# Shaping a minibinder for a dioxygenase beta subunit

The target was the aromatic-ring-hydroxylating dioxygenase subunit beta from Mycobacteriales.

Target sequence: MLTSSVEDRRARAAYLVDELLAAYARAVDDQDFTAWLALFASECAYEVRAMENVREGLPLAYMMDDCRERLADRVKMIQEVWAGTVEPYDTRHFQQRTAMRELGEDRWEVRSNVLVTYTGASGEPGILVSGYSEDVVVFDDETALFQQKFVVVDNTPPRYLVYPV

Starting binder sequence: GSGRYVDLYELIYIVKYDKKNLEKIEEIKKDSKLQKDIIKGVKKYKKKAPKDEQESAKEVLKELN

Structure prediction before any mutation:
Amino acid sequence: MLTSSVEDRRARAAYLVDELLAAYARAVDDQDFTAWLALFASECAYEVRAMENVREGLPLAYMMDDCRERLADRVKMIQEVWAGTVEPYDTRHFQQRTAMRELGEDRWEVRSNVLVTYTGASGEPGILVSGYSEDVVVFDDETALFQQKFVVVDNTPPRYLVYPV
Amino acid sequence: GSGRYVDLYELIYIVKYDKKNLEKIEEIKKDSKLQKDIIKGVKKYKKKAPKDEQESAKEVLKELN
Repeated sequence: MLTSSVEDRRARAAYLVDELLAAYARAVDDQDFTAWLALFASECAYEVRAMENVREGLPLAYMMDDCRERLADRVKMIQEVWAGTVEPYDTRHFQQRTAMRELGEDRWEVRSNVLVTYTGASGEPGILVSGYSEDVVVFDDETALFQQKFVVVDNTPPRYLVYPV
Repeated sequence: GSGRYVDLYELIYIVKYDKKNLEKIEEIKKDSKLQKDIIKGVKKYKKKAPKDEQESAKEVLKELN
């Protein structure tokens, strides 16, 4: 039998991770990218890569922010450039956590299935992203933050990805 | 994956709207292996992407060559 402290740590981690995933979906779907940025730790990375490029080892990502400063630049680009340049669309993020593994105290590897739908300006619906995410989550007291969020996309997105996935 | 990766959407933005930053593309070309791998990846994207994005990918390829 595993000790109660191990089961307790995992139960707490699952709760905090699921709250983080819920906050993530709210932030991106509400297009609150300041809130999105706040979900990342001070040392962090964010990647969105095509599955095909992952399989072939090609160093091309749809999005690649290797530090918090690049994430902040992405938010600025969305707010200051894309809003006036690219036709907006609405998203709905659906995430299903499928695995967790403790890497250290208050640091967990988390895998999730990801489905993002979009609705275009004329009301046209579609699947924007179908794939999975391999994340590293750290806890700061009772707050979970992404140290890494690495999304792998199975489909070719039907449009330019303006917002984080 | 945290290795040296190139951001496709940044390249598209540069070639379409921000040509003062073409030097970032020139940095890719200084590493011939990276250049070849990125060209391969952009070609694959271009083949499957929507028509509008195919034109953007063509512009990126033009600058990478």

All structures and outcomes here were computed, and none was tested at the bench.

## The Pro59 loop and the neighboring strand

The first candidate carried D37G/I38P. In the starting design, which served as the template, binder Asp37 lay against target Leu58 and Pro59, and binder Ile38 against Pro59 and Leu60. The prediction was greatly weakened binding. No reliable bound arrangement emerged. Glycine loosens a helix and proline interrupts its hydrogen bonds, so the pair probably disrupted the binder's third helix.

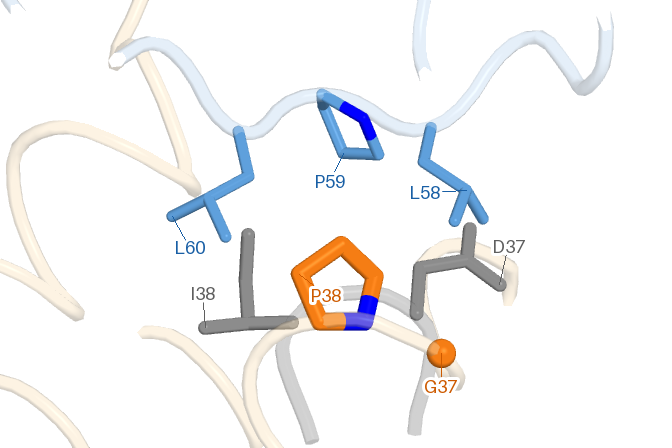
D37G/I38P laid onto the template's pose, with old side chains in gray, new ones in orange, and target Leu58, Pro59 and Leu60 in blue. In every panel, a dashed line is a polar contact in that particular model; only those that persist from model to model count as bonds in the text.

D7S/K40N replaced binder Asp7, which formed salt bridges with target Arg70 and Arg74, and binder Lys40, which paired with target Glu56. With the template as the baseline, it lowered predicted affinity. Ser7 hydrogen-bonded to the backbone of target Tyr62, while Asn40 only grazed target Leu58. Losing complementary charges was the likely cost, though neither substitution was tested separately.

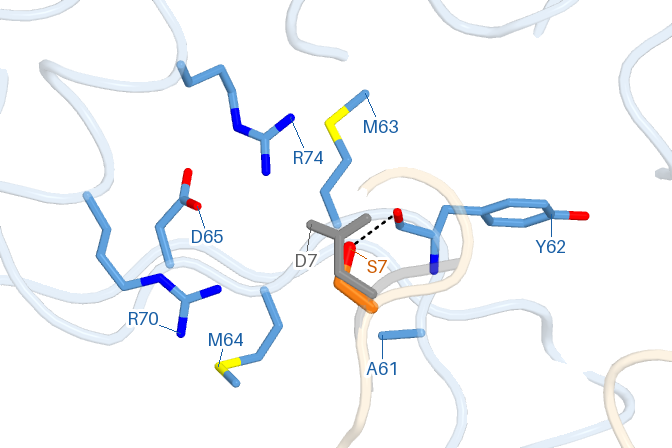
D7S beside target Tyr62, Met64, Arg70 and Arg74.

D37I changed only binder Asp37, the neighbor of target Leu58 and Pro59. Here, modelled binding went down sharply. Ile37 retained just Pro59, while binder Leu34 lost Pro59 and binder Lys40 lost target Glu56 and Leu58. Isoleucine branches close to the backbone and may have changed how the helix sat against this loop.

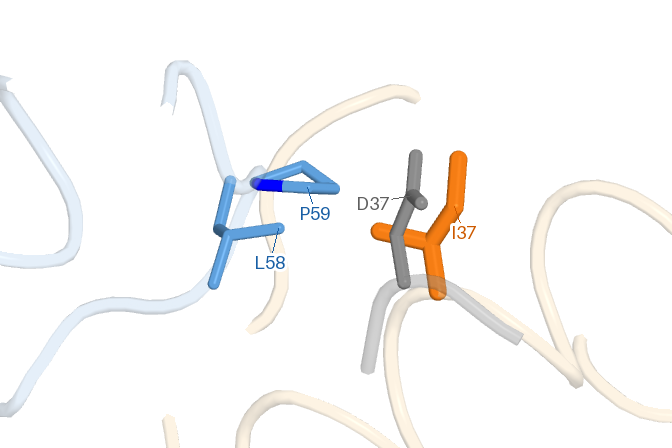
D37I beside target Leu58 and Pro59.

Y5V/L8V altered binder Tyr5, which hydrogen-bonded to target Arg49 and touched Pro59 and Met64, and binder Leu8, which nestled against target Leu60 and Tyr62. What the pair did was greatly reduce predicted binding. Both valines still reached the target, but binder Tyr9 lost backbone hydrogen bonds to target Tyr62 and Tyr160, and binder Asp7 parted from target Arg70. The shorter side chains may have shifted this whole stretch.

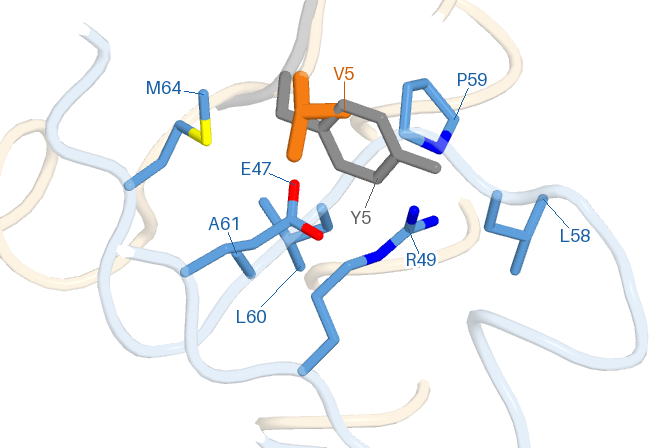
Y5V among target Arg49, Pro59, Leu60 and Met64.

## The nonpolar surface around Trp82

Y13L replaced binder Tyr13, whose ring rested on target Met77, Val81 and Trp82. With leucine introduced, binding was expected to weaken. Leu13 kept only Trp82, and binder Tyr9 lost its backbone hydrogen bond to target Tyr160. Leucine's forked shape may have fitted this patch poorly despite being nonpolar.

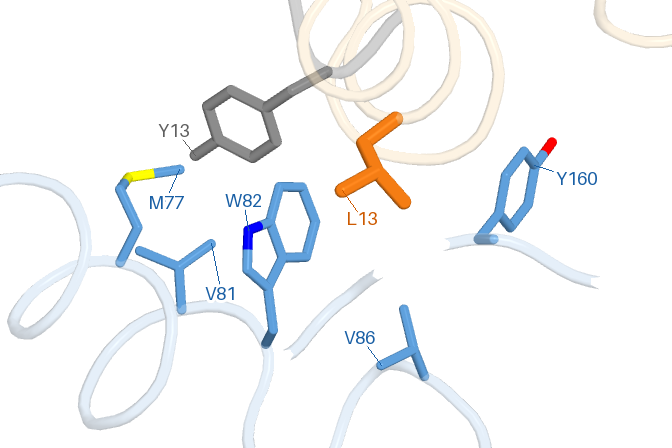
Y13L facing target Met77, Val81 and Trp82.

L8V/Y13A shortened binder Leu8, beside target Leu60 and Tyr62, along with the same Tyr13. The computed verdict was much weaker binding than the template's. Val8 kept leucine's partners and Ala13 touched target Trp82, but the bonds from binder Asp7 to target Arg70 and from binder Tyr9 to the target Tyr62 backbone disappeared. Both L8V candidates shared these losses, casting suspicion on Val8.

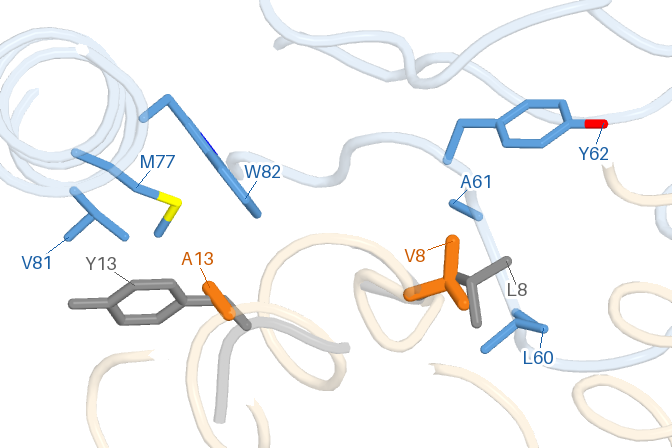
L8V/Y13A with target Leu60, Tyr62, Met77 and Trp82.

Y9V/E53M changed binder Tyr9, which contacted target Tyr62, Met63, Tyr160 and Leu161, and binder Glu53, which leaned on Tyr160. Against the template, it raised predicted affinity, and both substitutions were carried forward. Val9 kept the backbone bond to Tyr62 and met target Trp82 and Val162, while Met53 stayed on Tyr160. Binder Tyr17 also reached target Val81. Valine may have let the first helix settle better, or methionine may have suited an aromatic neighbor better than glutamate did.

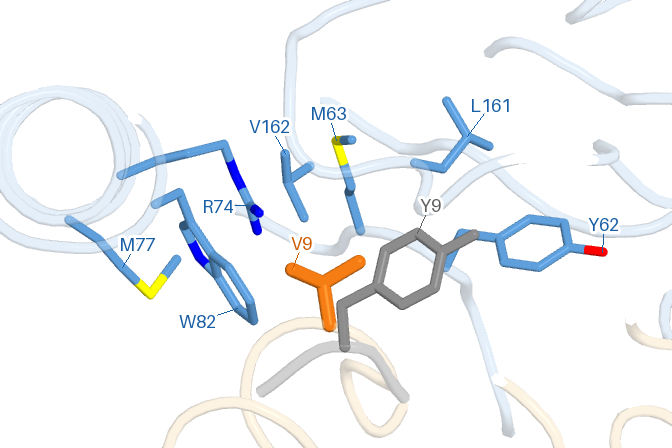
Y9V among target Tyr62, Trp82, Leu161 and Val162.

On this new template, V9Y/L34H restored tyrosine where binder Val9 touched target Trp82 and Val162, and replaced binder Leu34 on target Pro59. Predicted binding went down. His34 still met Pro59, and Tyr9 regained its old packing, though without the backbone bond to target Tyr62. Binder Asp7 also lost target Arg70. This fitted a preference for valine at position 9, although the more polar histidine could have contributed.

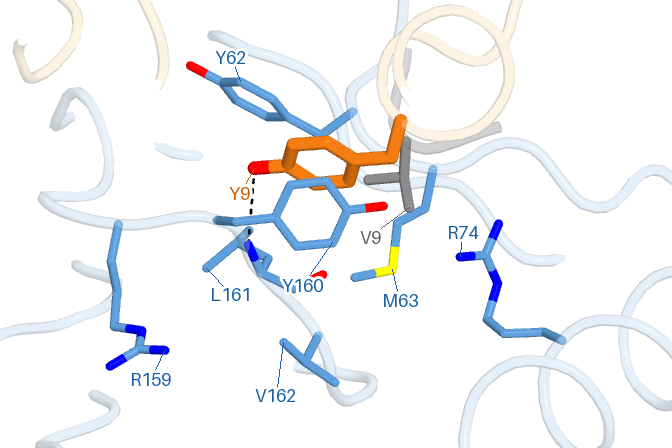
V9Y among target Tyr62, Met63, Tyr160 and Leu161.

## The flanks near Glu56 and Thr85

K44L replaced binder Lys44, which formed salt bridges with target Glu52 and Glu56. What it did, in the model, was leave binding about as it was, and the template kept lysine. Leu44 merely brushed those glutamates and target Asn53 and Leu58. Salt bridges exposed to water often contribute little, which may have applied here.

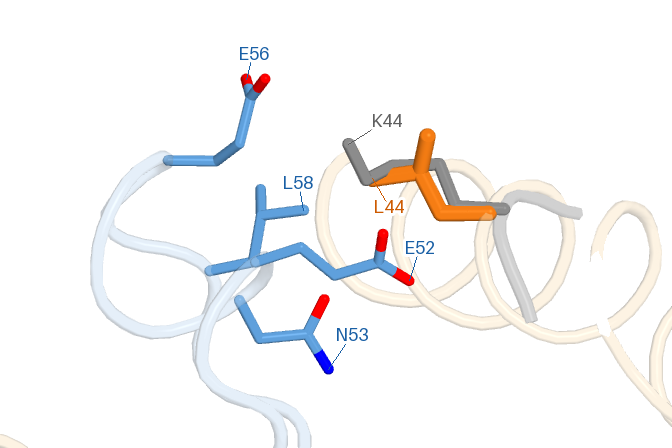
K44L near target Glu52, Asn53, Glu56 and Leu58.

Y17L/Y45N exchanged two binder rings: Tyr17, on target Val81, Trp82 and Thr85, and Tyr45, on target Tyr62. With both substitutions introduced, binding was predicted to weaken greatly. Leu17 held only Thr85, Asn45 found no lasting partner, and salt bridges to target Arg70 and Glu56 were lost. Removing aromatic packing from two helices at once probably loosened the wider interface.

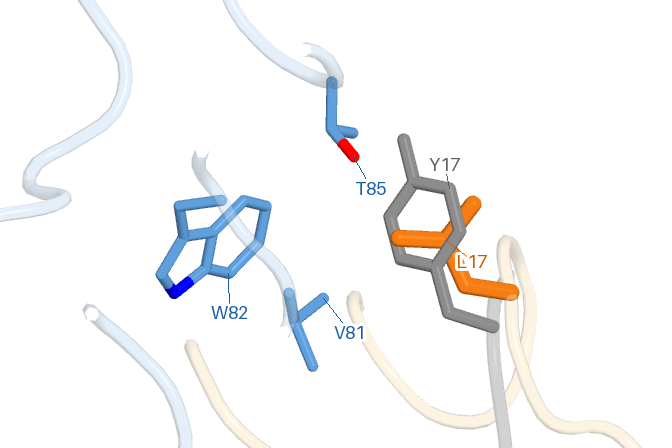
Y17L beside target Val81, Trp82 and Thr85.

R4P/Y17V changed that same Tyr17 together with binder Arg4, which skimmed target Pro59. The prediction was essentially unchanged binding, so the template stayed. Pro4 remained peripheral, Val17 touched target Val81 and Thr85, and binder Lys16 picked up target Trp82, perhaps compensating for the ring. Tyr17 thus looked replaceable, which pointed tentatively to Y45N in the previous candidate.

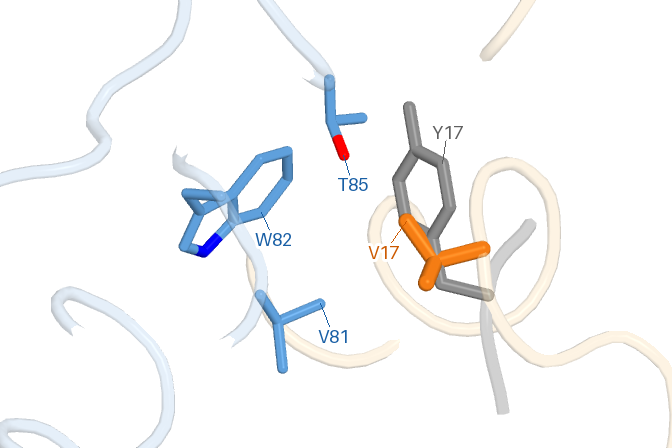
Y17V beside target Val81, Trp82 and Thr85.

## Along the strand from Leu60 to Met64

L8I/V42M altered binder Leu8, against target Leu60 and Tyr62, and binder Val42, also against Leu60. Relative to the template, it lowered computed affinity steeply. Both new residues kept those partners, and Ile8 added packing against target Ala61, but binder Asp7 and Lys44 lost packing with target Met64 and Glu56, respectively. Crowding was possible, though the contacts did not explain so large a drop.

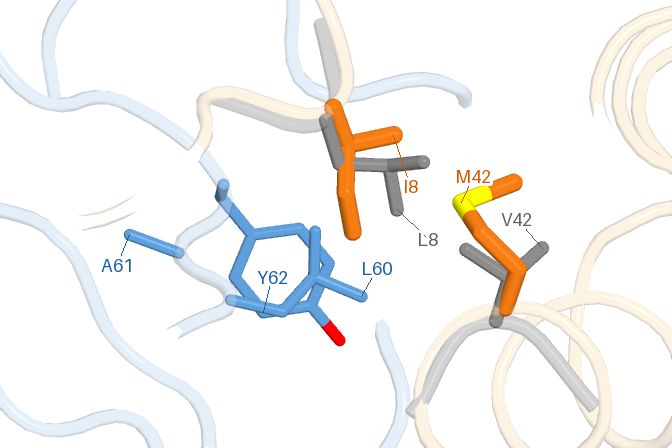
L8I/V42M around target Leu60, Ala61 and Tyr62.

L8F/P50A replaced the same Leu8 and binder Pro50, which sat on target Pro158. Modelled binding fell. Phe8 preserved leucine's contacts, Ala50 met target Arg159 instead, and binder Lys24 came near target Arg70. A bulky ring, a looser loop or repulsion between those positive charges could each have mattered.

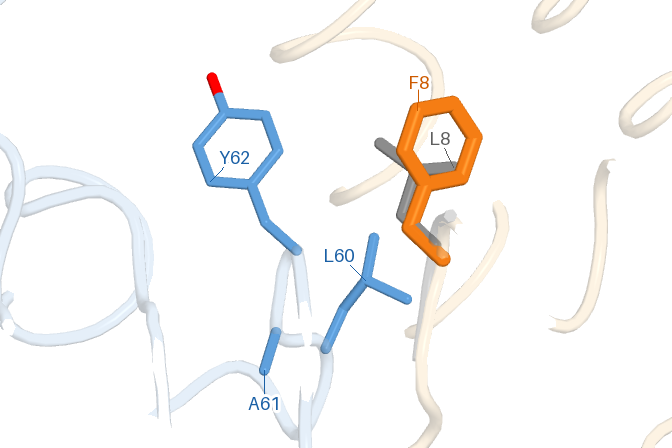
L8F against target Leu60, Ala61 and Tyr62.

Y5V then appeared alone, removing the binder ring that touched target Arg49, Pro59 and Met64. Its effect was to boost predicted binding, and it joined the template. Val5 rested on Met64 without the hydrogen bond to Arg49, so the contacts offered no clear explanation. Valine's preference for strands may have steadied this short binder strand. Although the template had changed, the result further implicated L8V in the earlier pairing.

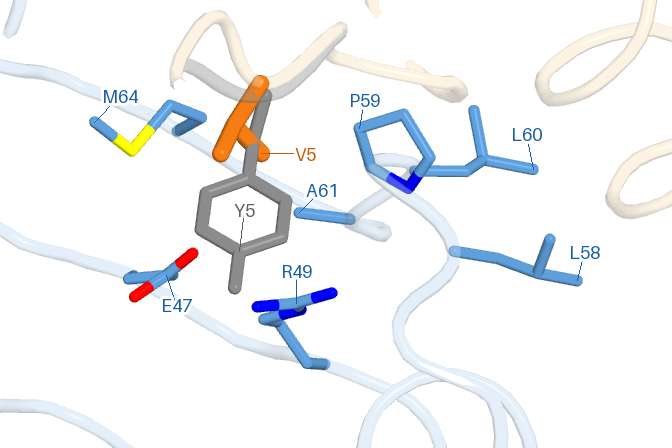
Y5V near target Arg49, Pro59 and Met64.

V6F replaced binder Val6, which touched target Leu60 and made backbone hydrogen bonds with target Pro59 and Ala61. With phenylalanine in place, binding was expected to stay about the same, and the template kept valine. Phe6 lost Leu60 but preserved the hydrogen bonds, suggesting that the backbone mattered most here.

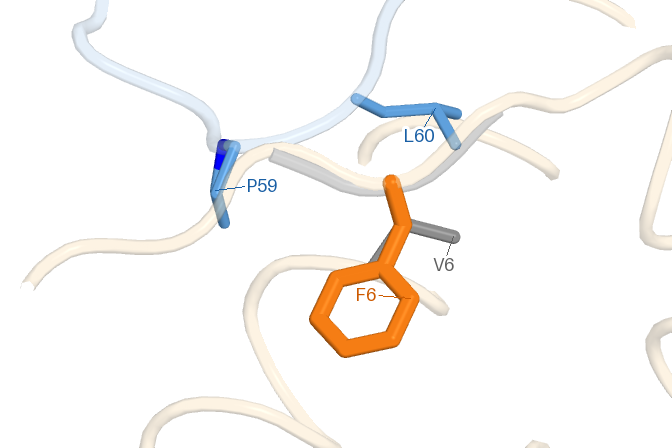
V6F beside target Pro59 and Leu60.

## The helix bearing Met77

Y13A/K33E changed binder Tyr13, on target Met77, Val81 and Trp82, and binder Lys33, which had no consistent target contact. Compared with the template, it raised predicted affinity, and both substitutions were kept. Ala13 still touched Met77 and Trp82, binder Val9 engaged target Trp82 and Leu161, and binder Val5 reached target Arg49. Alanine may have allowed a closer fit now that positions 5 and 9 were smaller and Leu8 was intact, but Glu33 could also have contributed.

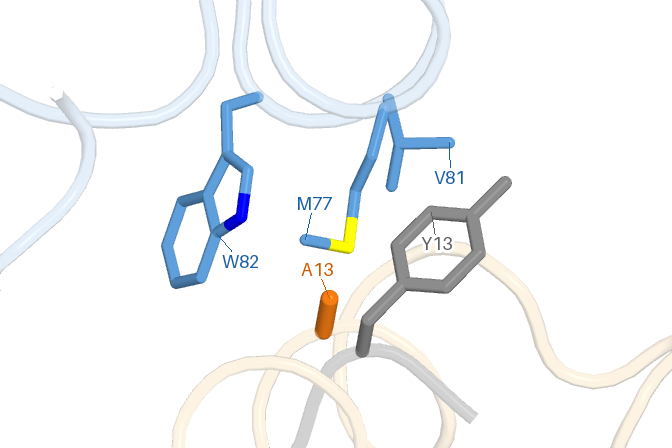
Y13A facing target Met77, Val81 and Trp82.

## The whole interface

That candidate was the best overall, carrying Y5V/Y9V/Y13A/K33E/E53M. It was predicted to bind far better than the starting design, with a confidently modelled interface.

Final binder sequence: GSGRVVDLVELIAIVKYDKKNLEKIEEIKKDSELQKDIIKGVKKYKKKAPKDMQESAKEVLKELN

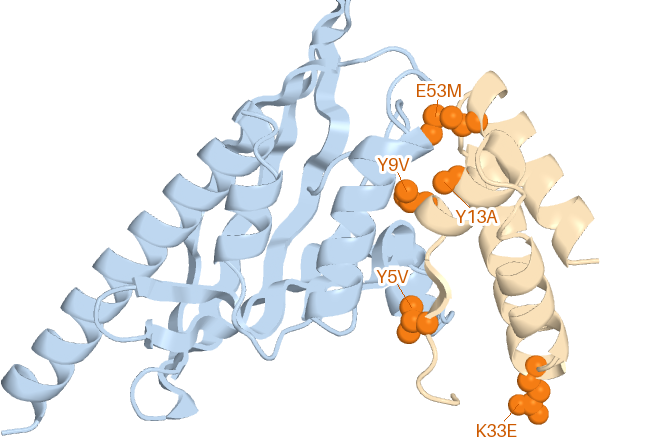
The final complex, with the target in pale blue, the binder in pale orange and side chains that differ from the start as orange spheres.

The predictions favored a binder anchored by backbone hydrogen bonds from positions 6, 8 and 9 to target Pro59, Ala61 and Tyr62, with acidic Asp7 facing target Arg70 and Arg74. They favored leucine at binder position 8: valine, isoleucine and phenylalanine all fared worse, though always alongside another substitution. Around this anchor, the preferred combination was compact and nonpolar, with binder Val5 on target Met64 and binder Val9 and Ala13 on target Trp82. Farther away, binder Met53 lay on target Tyr160. Of the retained substitutions, only Y5V showed its benefit alone.

On the binder's third helix, the predictions favored keeping Asp37 and nonpolar Leu34 and Ile38 against the target's Pro59 loop, and probably aromatic Tyr45 against target Tyr62. Binder positions 4, 6, 17 and 44 each tolerated a replacement. The changes to avoid were helix breakers at 37 and 38, isoleucine at 37, leucine at 13 in the starting context, and removing the charges at 7 and 40 together.